Researcher: The target is a Cupin domain protein from Eubacteriales.
Target sequence: MNLNNNDIIKVANIDNIDEGKEIIAMNKKFKTICFVFDVGKGLPNHTHNGYASVLVYDGSVSLEFVNGEKYELNKGDFMPFDARIEHNVIARSKSKVLVTISESLAE
Starting nanobody, the first template, numbered sequentially: QVQLVESGGGLVQAGGSLRLSCAASRRSDIEFDEAWFRQAPGKEREFVAKIRWYGGSTTYGDSVKGRFTISRDKGKNTVYLQMDSLKPEDTAVYYCAASLDGLDLVQPEFFDYWGQGTQVTVSS

Predicted complex (target, then binder):
Amino acid sequence: MNLNNNDIIKVANIDNIDEGKEIIAMNKKFKTICFVFDVGKGLPNHTHNGYASVLVYDGSVSLEFVNGEKYELNKGDFMPFDARIEHNVIARSKSKVLVTISESLAE
Amino acid sequence: QVQLVESGGGLVQAGGSLRLSCAASRRSDIEFDEAWFRQAPGKEREFVAKIRWYGGSTTYGDSVKGRFTISRDKGKNTVYLQMDSLKPEDTAVYYCAASLDGLDLVQPEFFDYWGQGTQVTVSS
Repeated sequence: MNLNNNDIIKVANIDNIDEGKEIIAMNKKFKTICFVFDVGKGLPNHTHNGYASVLVYDGSVSLEFVNGEKYELNKGDFMPFDARIEHNVIARSKSKVLVTISESLAE
Repeated sequence: QVQLVESGGGLVQAGGSLRLSCAASRRSDIEFDEAWFRQAPGKEREFVAKIRWYGGSTTYGDSVKGRFTISRDKGKNTVYLQMDSLKPEDTAVYYCAASLDGLDLVQPEFFDYWGQGTQVTVSS
């Protein structure tokens, strides 16, 4: 079989990601990105046409939706959500977060 | 690694048209969103247009909406920016950029790869 895509299939050690962003999983079904945010930085308001999750690996963030719902997430918290609803993720302290976005499982 | 090469820049009179091309490296089979940014001397880099890999949806900066069109030819790994009704304020270096994360974000910090830029000059 000749695989011609750029899937990321390797061990990632999140402790070794010190700044910016790193895509740690990528394939036809989902992507996972590790972000390192300084206080007050983050993902501004946006959408994704599917479901997503945030895992706070270190630090703390807020997740706020356009409908006014707001969630305070701390180290170890995992929050799945419908990313089609406009939202942001803002660091309340220096934070390392894993963001996964996905395709529908119902094909 | 992805390499992006812009072409098609040049000098054009106000009211004219120009088409920019952004060719992506064939060594990369990565599926990515692509965007155009521009930077005039002394100004911040400004978002111009973005086309998403999945679905092909497009987003435009307010200053170019209705005048510029972004499109993609996946077979050639090339994205185009058709610029019509050009104005002197469109004068800038135009940069092609690509993002792997799949997020619907237009801020420069979310783009992973950048071309070297192509100059567009619109004379009055």
The structures are computed, and so is every statement about binding, which reflects predicted interface quality with no experiment behind it. Take Ile30 in CDR1, which packs against the target's Asn6. What does Ile30 to Leu do?

Modeller: The mutant is expected to bind about as well as the template, which stays as it is. Leu30 still packs on target Asn6, and the binder's Gln107 now also rests on target Pro44. Leucine and isoleucine are similar in size and greasiness, which probably explains the even result.

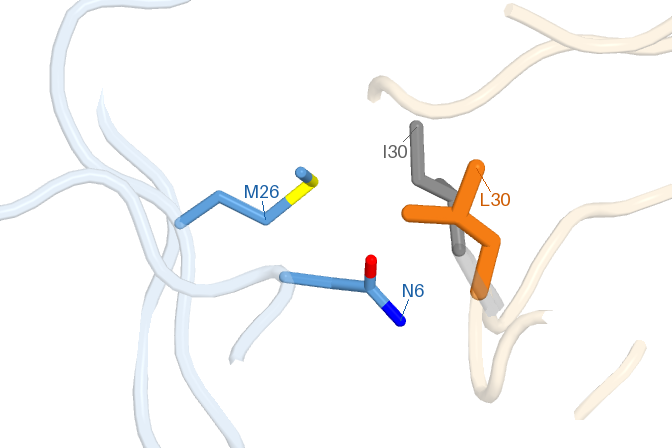
Binder mutation Ile30 to Leu near target Asn6 and Met26, with the old side chain gray, the new one orange and the target's residues blue. Throughout, dashed lines are the polar contacts of just the one model drawn; only those that persist from model to model count as bonds in the text.

Researcher: Now two CDR3 mutations together: Ser99 to Leu and Gly102 to Arg. Ser99 lies near the target's Lys21, and Gly102 near its Lys31, His48 and Ile101, both with only marginal contact.

Modeller: This double mutant is expected to be a weaker binder, so the template is kept. Leu99 makes no more of Lys21 than serine does, while Arg102 places a positive charge close to the target's Lys31. Nearby, binder Leu100 loses its backbone hydrogen bond to Lys31, and Leu103 no longer packs on target Leu43. Repulsion between Arg102 and Lys31 may contribute, but the two mutations aren't separated.

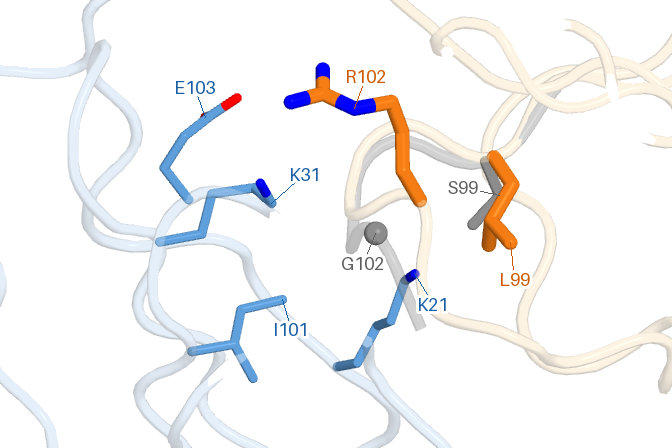
Binder mutations Gly102 to Arg and Ser99 to Leu, with target Lys21, Lys31, Ile101 and Glu103.

Researcher: What about Trp53 to Tyr in CDR2 with Leu100 to Arg in CDR3? Trp53 has no steady contact with the target; Leu100 packs on target Ile23, and its backbone hydrogen-bonds to Lys31.

Modeller: Affinity is expected to stay about level, and the template does not change. Tyr53 is as idle as the tryptophan. Arg100 gives up Ile23, but its side chain hydrogen-bonds to the backbone of target Asn6 and packs on Met26, and its own backbone keeps the bond to Lys31. Binder Asp29 and Glu31 also pick up hydrogen bonds, to target Asn5 and Asn6 respectively. The likely reading is a trade of greasy contact for polar contact.

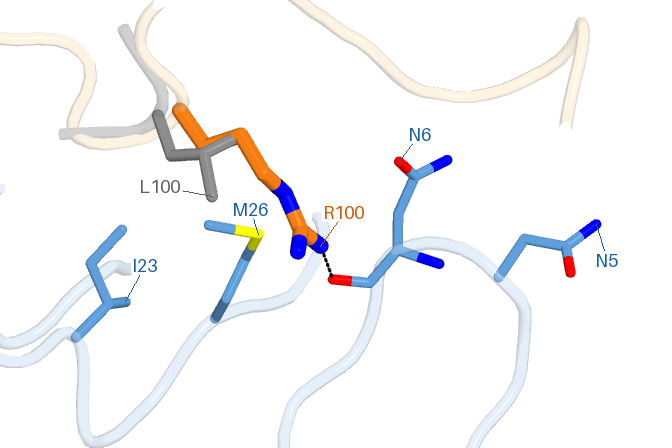
Binder mutation Leu100 to Arg, with target Asn5, Asn6, Ile23 and Met26.

Researcher: Back in CDR3, try Ser99 to Asp with Asp104 to Asn. Ser99 is near target Lys21, and Asp104 grazes target His46 and Thr47.

Modeller: The pair is expected to reduce affinity, and the template holds. Asp99 might be hoped to attract Lys21, yet it settles into no steady contact. Asn104 grazes the same two residues as the aspartate did, without its negative charge. These contacts don't explain the drop, nor do they show which mutation matters more.

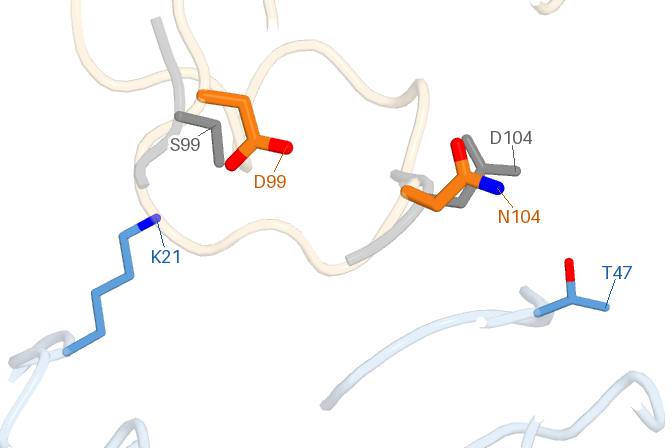
Binder mutations Asp104 to Asn and Ser99 to Asp, with target Lys21 and Thr47.

Researcher: Consider Tyr54 to Arg in CDR2, where the tyrosine has no steady contact.

Modeller: No real change in affinity is expected, so the template remains. There are new contacts all the same: the Arg54 side chain hydrogen-bonds to the backbone of target Lys28 and packs on Lys28 and Glu103. Arginine's charge suits Glu103 but not the neighbouring lysine, which may be why the gain in contacts brings no gain overall.

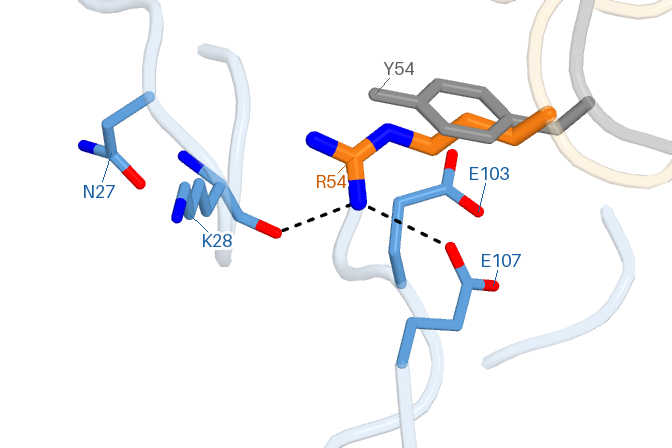
Binder mutation Tyr54 to Arg, with target Asn27, Lys28, Glu103 and Glu107.

Researcher: Next, two greasy CDR3 residues change at once: Leu105 to Thr and Phe110 to Leu. Leu105 packs on target Pro44 and His46. Phe110 packs on Phe35, Leu43 and Pro44, and its backbone hydrogen-bonds to Lys21.

Modeller: This mutant is expected to be a far weaker binder, and the template stands. The model no longer places the binder reliably, so there are no new contacts to interpret. Threonine is smaller and more polar than leucine, a plausible handicap against Pro44, but this mutant alone can't divide the blame.

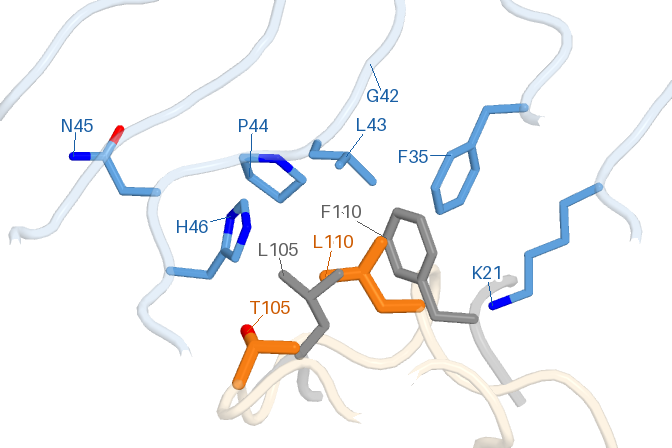
Binder mutations Phe110 to Leu and Leu105 to Thr, with target Lys21, Phe35, Gly42, Leu43, Pro44, Asn45 and His46.

Researcher: Then take Phe110 to Leu by itself.

Modeller: Alone, it is expected to leave affinity about where it was; the template is unchanged. Leu110 keeps the backbone bond to target Lys21 and the packing on Phe35, but drops Leu43 and Pro44. Binder Leu105 takes up Leu43, and Gln107 takes up Pro44. Leucine is still greasy, which probably lets it serve here. The collapse of the previous mutant therefore seems to need Thr105, either alone or in combination with Leu110.

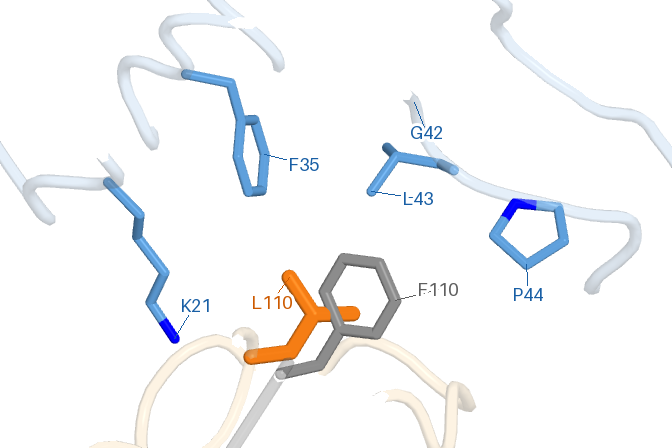
Binder mutation Phe110 to Leu, with target Lys21, Phe35, Gly42, Leu43 and Pro44.

Researcher: What happens with Leu103 to Trp plus Asp112 to Pro, also in CDR3? Leu103 packs among target Phe35, Leu43, His46 and Ile101, while Asp112 forms a salt bridge with Lys21.

Modeller: A much weaker binder is expected, and the template is retained. Again the binder has no trustworthy placement. Tryptophan may be too bulky for the space leucine fills, and proline cannot replace the charge that pairs with Lys21. Either could do the damage; the mutant doesn't tell them apart.

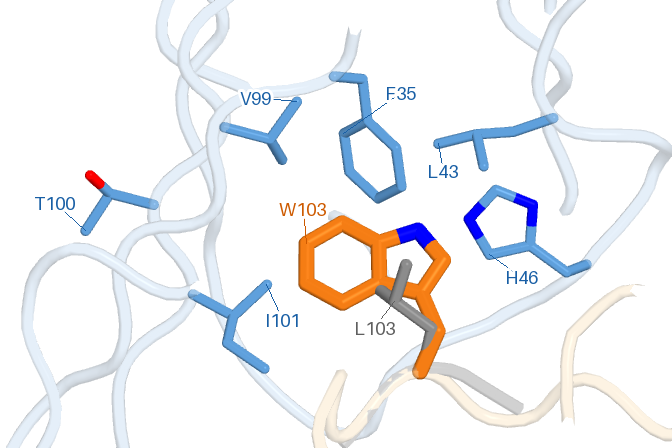
Binder mutation Leu103 to Trp, with target Phe35, Leu43, His46, Val99, Thr100 and Ile101.

Researcher: And Leu105 to Ile, at the position facing target Pro44 and His46?

Modeller: It is expected to match the template, which is not replaced. Ile105 keeps Pro44 and His46 and adds Leu43, while binder Phe110 loses its packing on Phe35. One greasy side chain of equal size replaces another, so an even result is reasonable.

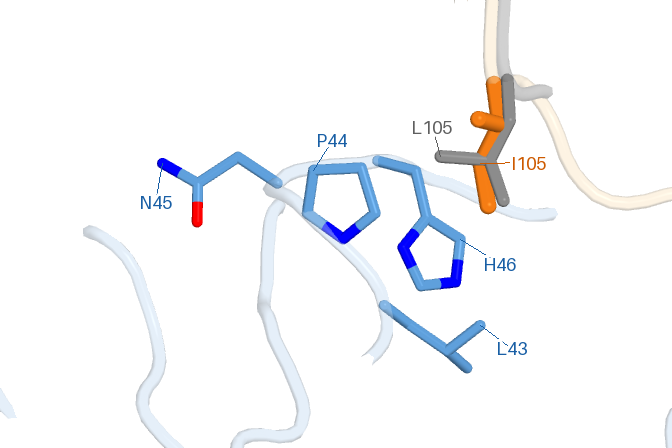
Binder mutation Leu105 to Ile, with target Leu43, Pro44, Asn45 and His46.

Researcher: Now combine Tyr54 to Arg in CDR2 with Leu100 to Arg in CDR3, leaving Trp53 alone.

Modeller: The double mutant is expected to be a stronger binder and becomes the new template. Arg54 hydrogen-bonds through its side chain to the backbone of target Asn27 and forms a salt bridge with Glu103, despite sitting close to Lys31. Arg100 trades Ile23 for Met26 and hydrogen-bonds to both the backbone and side chain of Asn6, keeping its backbone bond to Lys31. Binder Glu31 now bonds to Asn6 through its backbone, packs on Met26 and pairs with Lys31. The added polar and charged contacts probably help, but the credit belongs to the pair.

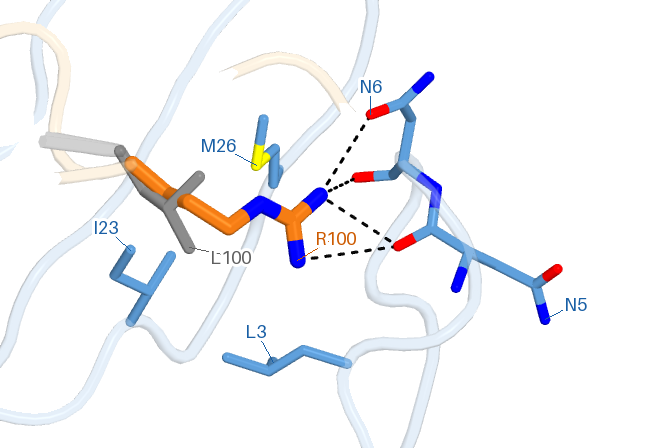
Binder mutation Leu100 to Arg, with target Leu3, Asn5, Asn6, Ile23 and Met26.

Researcher: On that template, what does Asp104 to His do, beside target His46 and Thr47?

Modeller: It is expected to reduce affinity, so the template stays. His104 only grazes His46 and Thr47, just as aspartate does. The visible losses are elsewhere: Arg100's side chain lets go of Asn6, and Glu31 no longer packs on Met26. Losing the negative charge at 104 may matter, as it may have with asparagine.

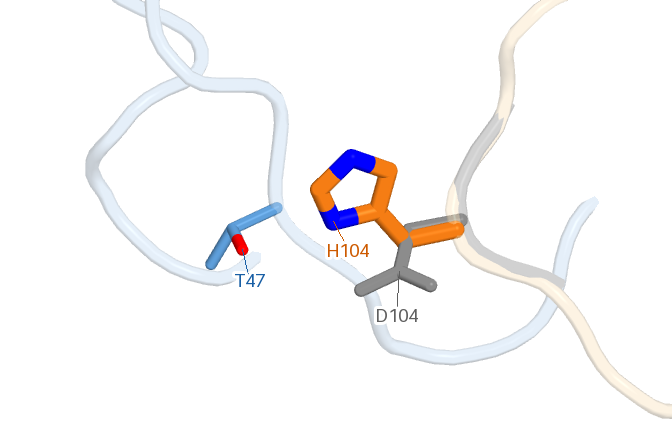
Binder mutation Asp104 to His, with target Thr47.

Researcher: Try Arg54 to Gly together with Phe110 to Trp. Arg54 holds Asn27 and Glu103; Phe110 packs on Phe35, Leu43 and Pro44.

Modeller: The expected result is a far weaker binder, and the template is kept. No dependable placement survives. Glycine has no side chain with which to keep Arg54's contacts, and tryptophan is larger than phenylalanine; which of these counts more is open.

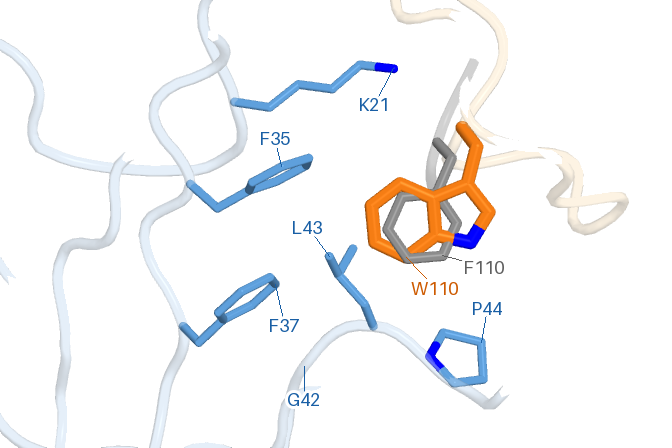
Binder mutation Phe110 to Trp, with target Lys21, Phe35, Phe37, Gly42, Leu43 and Pro44.

Researcher: How about Arg100 to His with Phe110 to Gln? Arg100 is the residue bound to target Asn6 and packed on Met26.

Modeller: Affinity is expected to fall sharply, leaving the template in place. Once more the predicted complex is too uncertain to read. Glutamine is polar where Phe110 meets greasy target residues, a likely weakness, though His100 could share the blame.

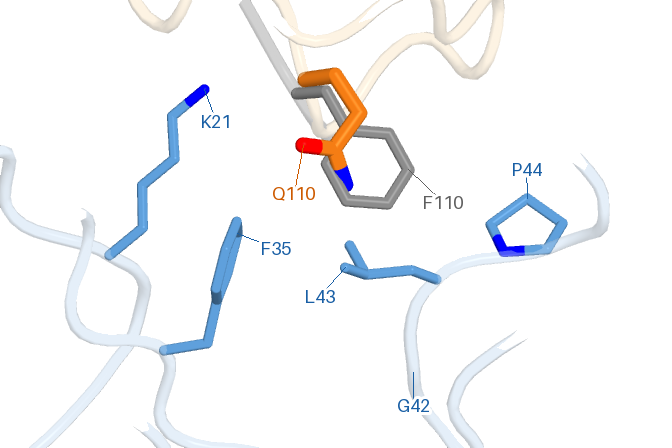
Binder mutation Phe110 to Gln, with target Lys21, Phe35, Gly42, Leu43 and Pro44.

Researcher: Arg52 in CDR2 has no steady target contact. What follows from Arg52 to Met?

Modeller: This mutation is expected to enhance affinity, and the mutant becomes the template. Met52 doesn't touch the target steadily either, and Arg54 even loses its salt bridge with Glu103. The contacts don't explain the improvement.

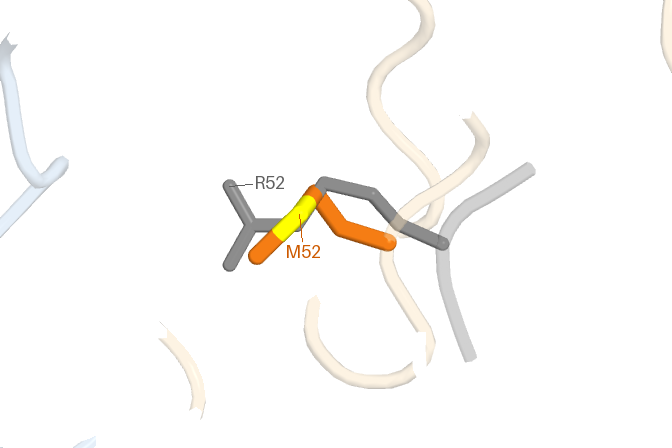
Binder mutation Arg52 to Met, with no target residue close enough to be drawn.

Researcher: Revisit Ile30 to Leu on this template, where Ile30 only brushes target Asn6.

Modeller: Binding is expected to be much the same, and the template carries on. Leu30 packs on Asn5 and Asn6, but binder Glu31 loses its salt bridge with Lys31. The gain and the loss may roughly cancel.

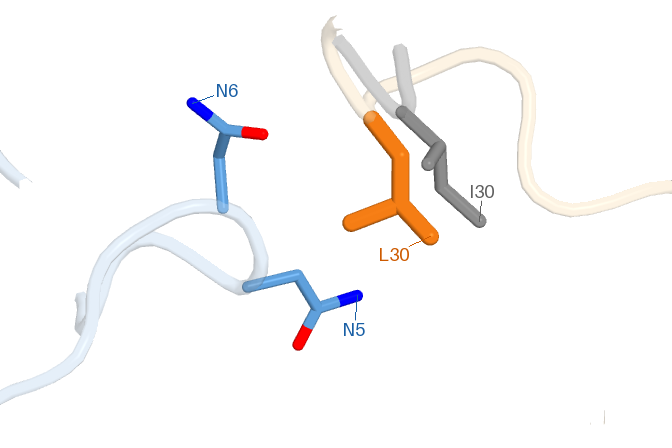
Binder mutation Ile30 to Leu, with target Asn5 and Asn6.

Researcher: Consider Asp29 to Glu in CDR1 with Leu103 to Ile in CDR3. Asp29 hydrogen-bonds to target Asn5 through its side chain and to Asn6 through its backbone; Leu103 packs on Phe35, Leu43 and Ile101.

Modeller: Together they are expected to give a stronger binder, which becomes the template. Glu29 keeps only the backbone bond to Asn6, and Ile103 keeps only Ile101, while binder Leu105 adds packing on Leu43. That tally doesn't account for the gain, and neither mutation can claim it alone.

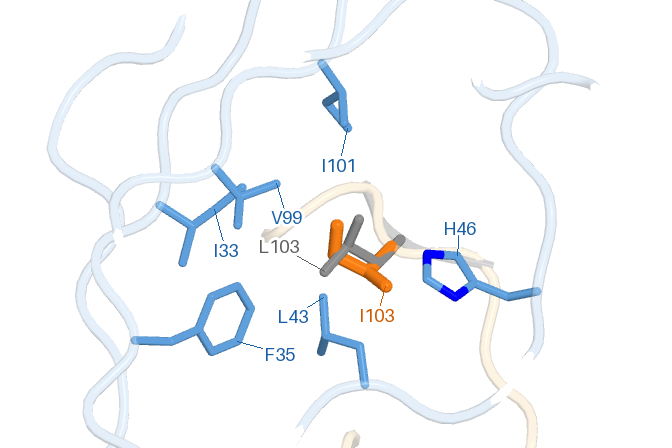
Binder mutation Leu103 to Ile, with target Ile33, Phe35, Leu43, His46, Val99 and Ile101.

Researcher: Which design is best overall, and how does it compare with the start?

Modeller: It is this latest mutant, carrying Glu29, Met52, Arg54, Arg100 and Ile103, and it is expected to be a far stronger binder than the starting nanobody.
Best design: QVQLVESGGGLVQAGGSLRLSCAASRRSEIEFDEAWFRQAPGKEREFVAKIMWRGGSTTYGDSVKGRFTISRDKGKNTVYLQMDSLKPEDTAVYYCAASRDGIDLVQPEFFDYWGQGTQVTVSS

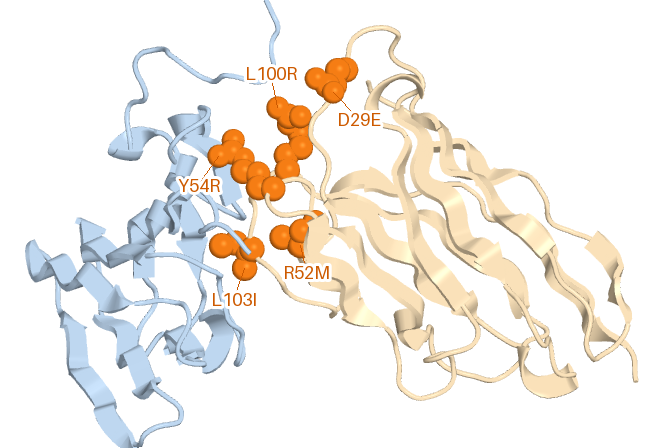
The whole complex, with the target pale blue, the binder pale orange and the side chains that differ from the start as orange spheres.

Researcher: So what does this target want from a binder?

Modeller: The predictions favor a greasy CDR3 centre flanked by polar and charged contacts. At 105, facing target Leu43, Pro44 and His46, leucine or isoleucine serves, while threonine appears only in a failed pair. Position 110 wants a greasy side chain: phenylalanine works and leucine is tolerated, whereas glutamine and tryptophan both appear in failures shared with other mutations. At 103, isoleucine belongs to a favorable pair and tryptophan to a failed one.

Around the edge, Arg54 and Arg100 are favored together, reaching the Asn27 backbone and Asn6; neither shows a gain without the other. Asp101 and Asp112 pair with target Lys21, so keeping those negative charges is sensible, though 101 is never varied and 112 only alongside Trp103. Asp104 is also worth keeping, since both replacements coincide with weaker predicted binding. Position 30 accepts isoleucine or leucine. Met52 is favored for reasons the contacts don't reveal.

What to avoid is polar or oversized side chains in the greasy centre, and extra positive charge near Lys31 without compensating contacts, as Arg102 may illustrate.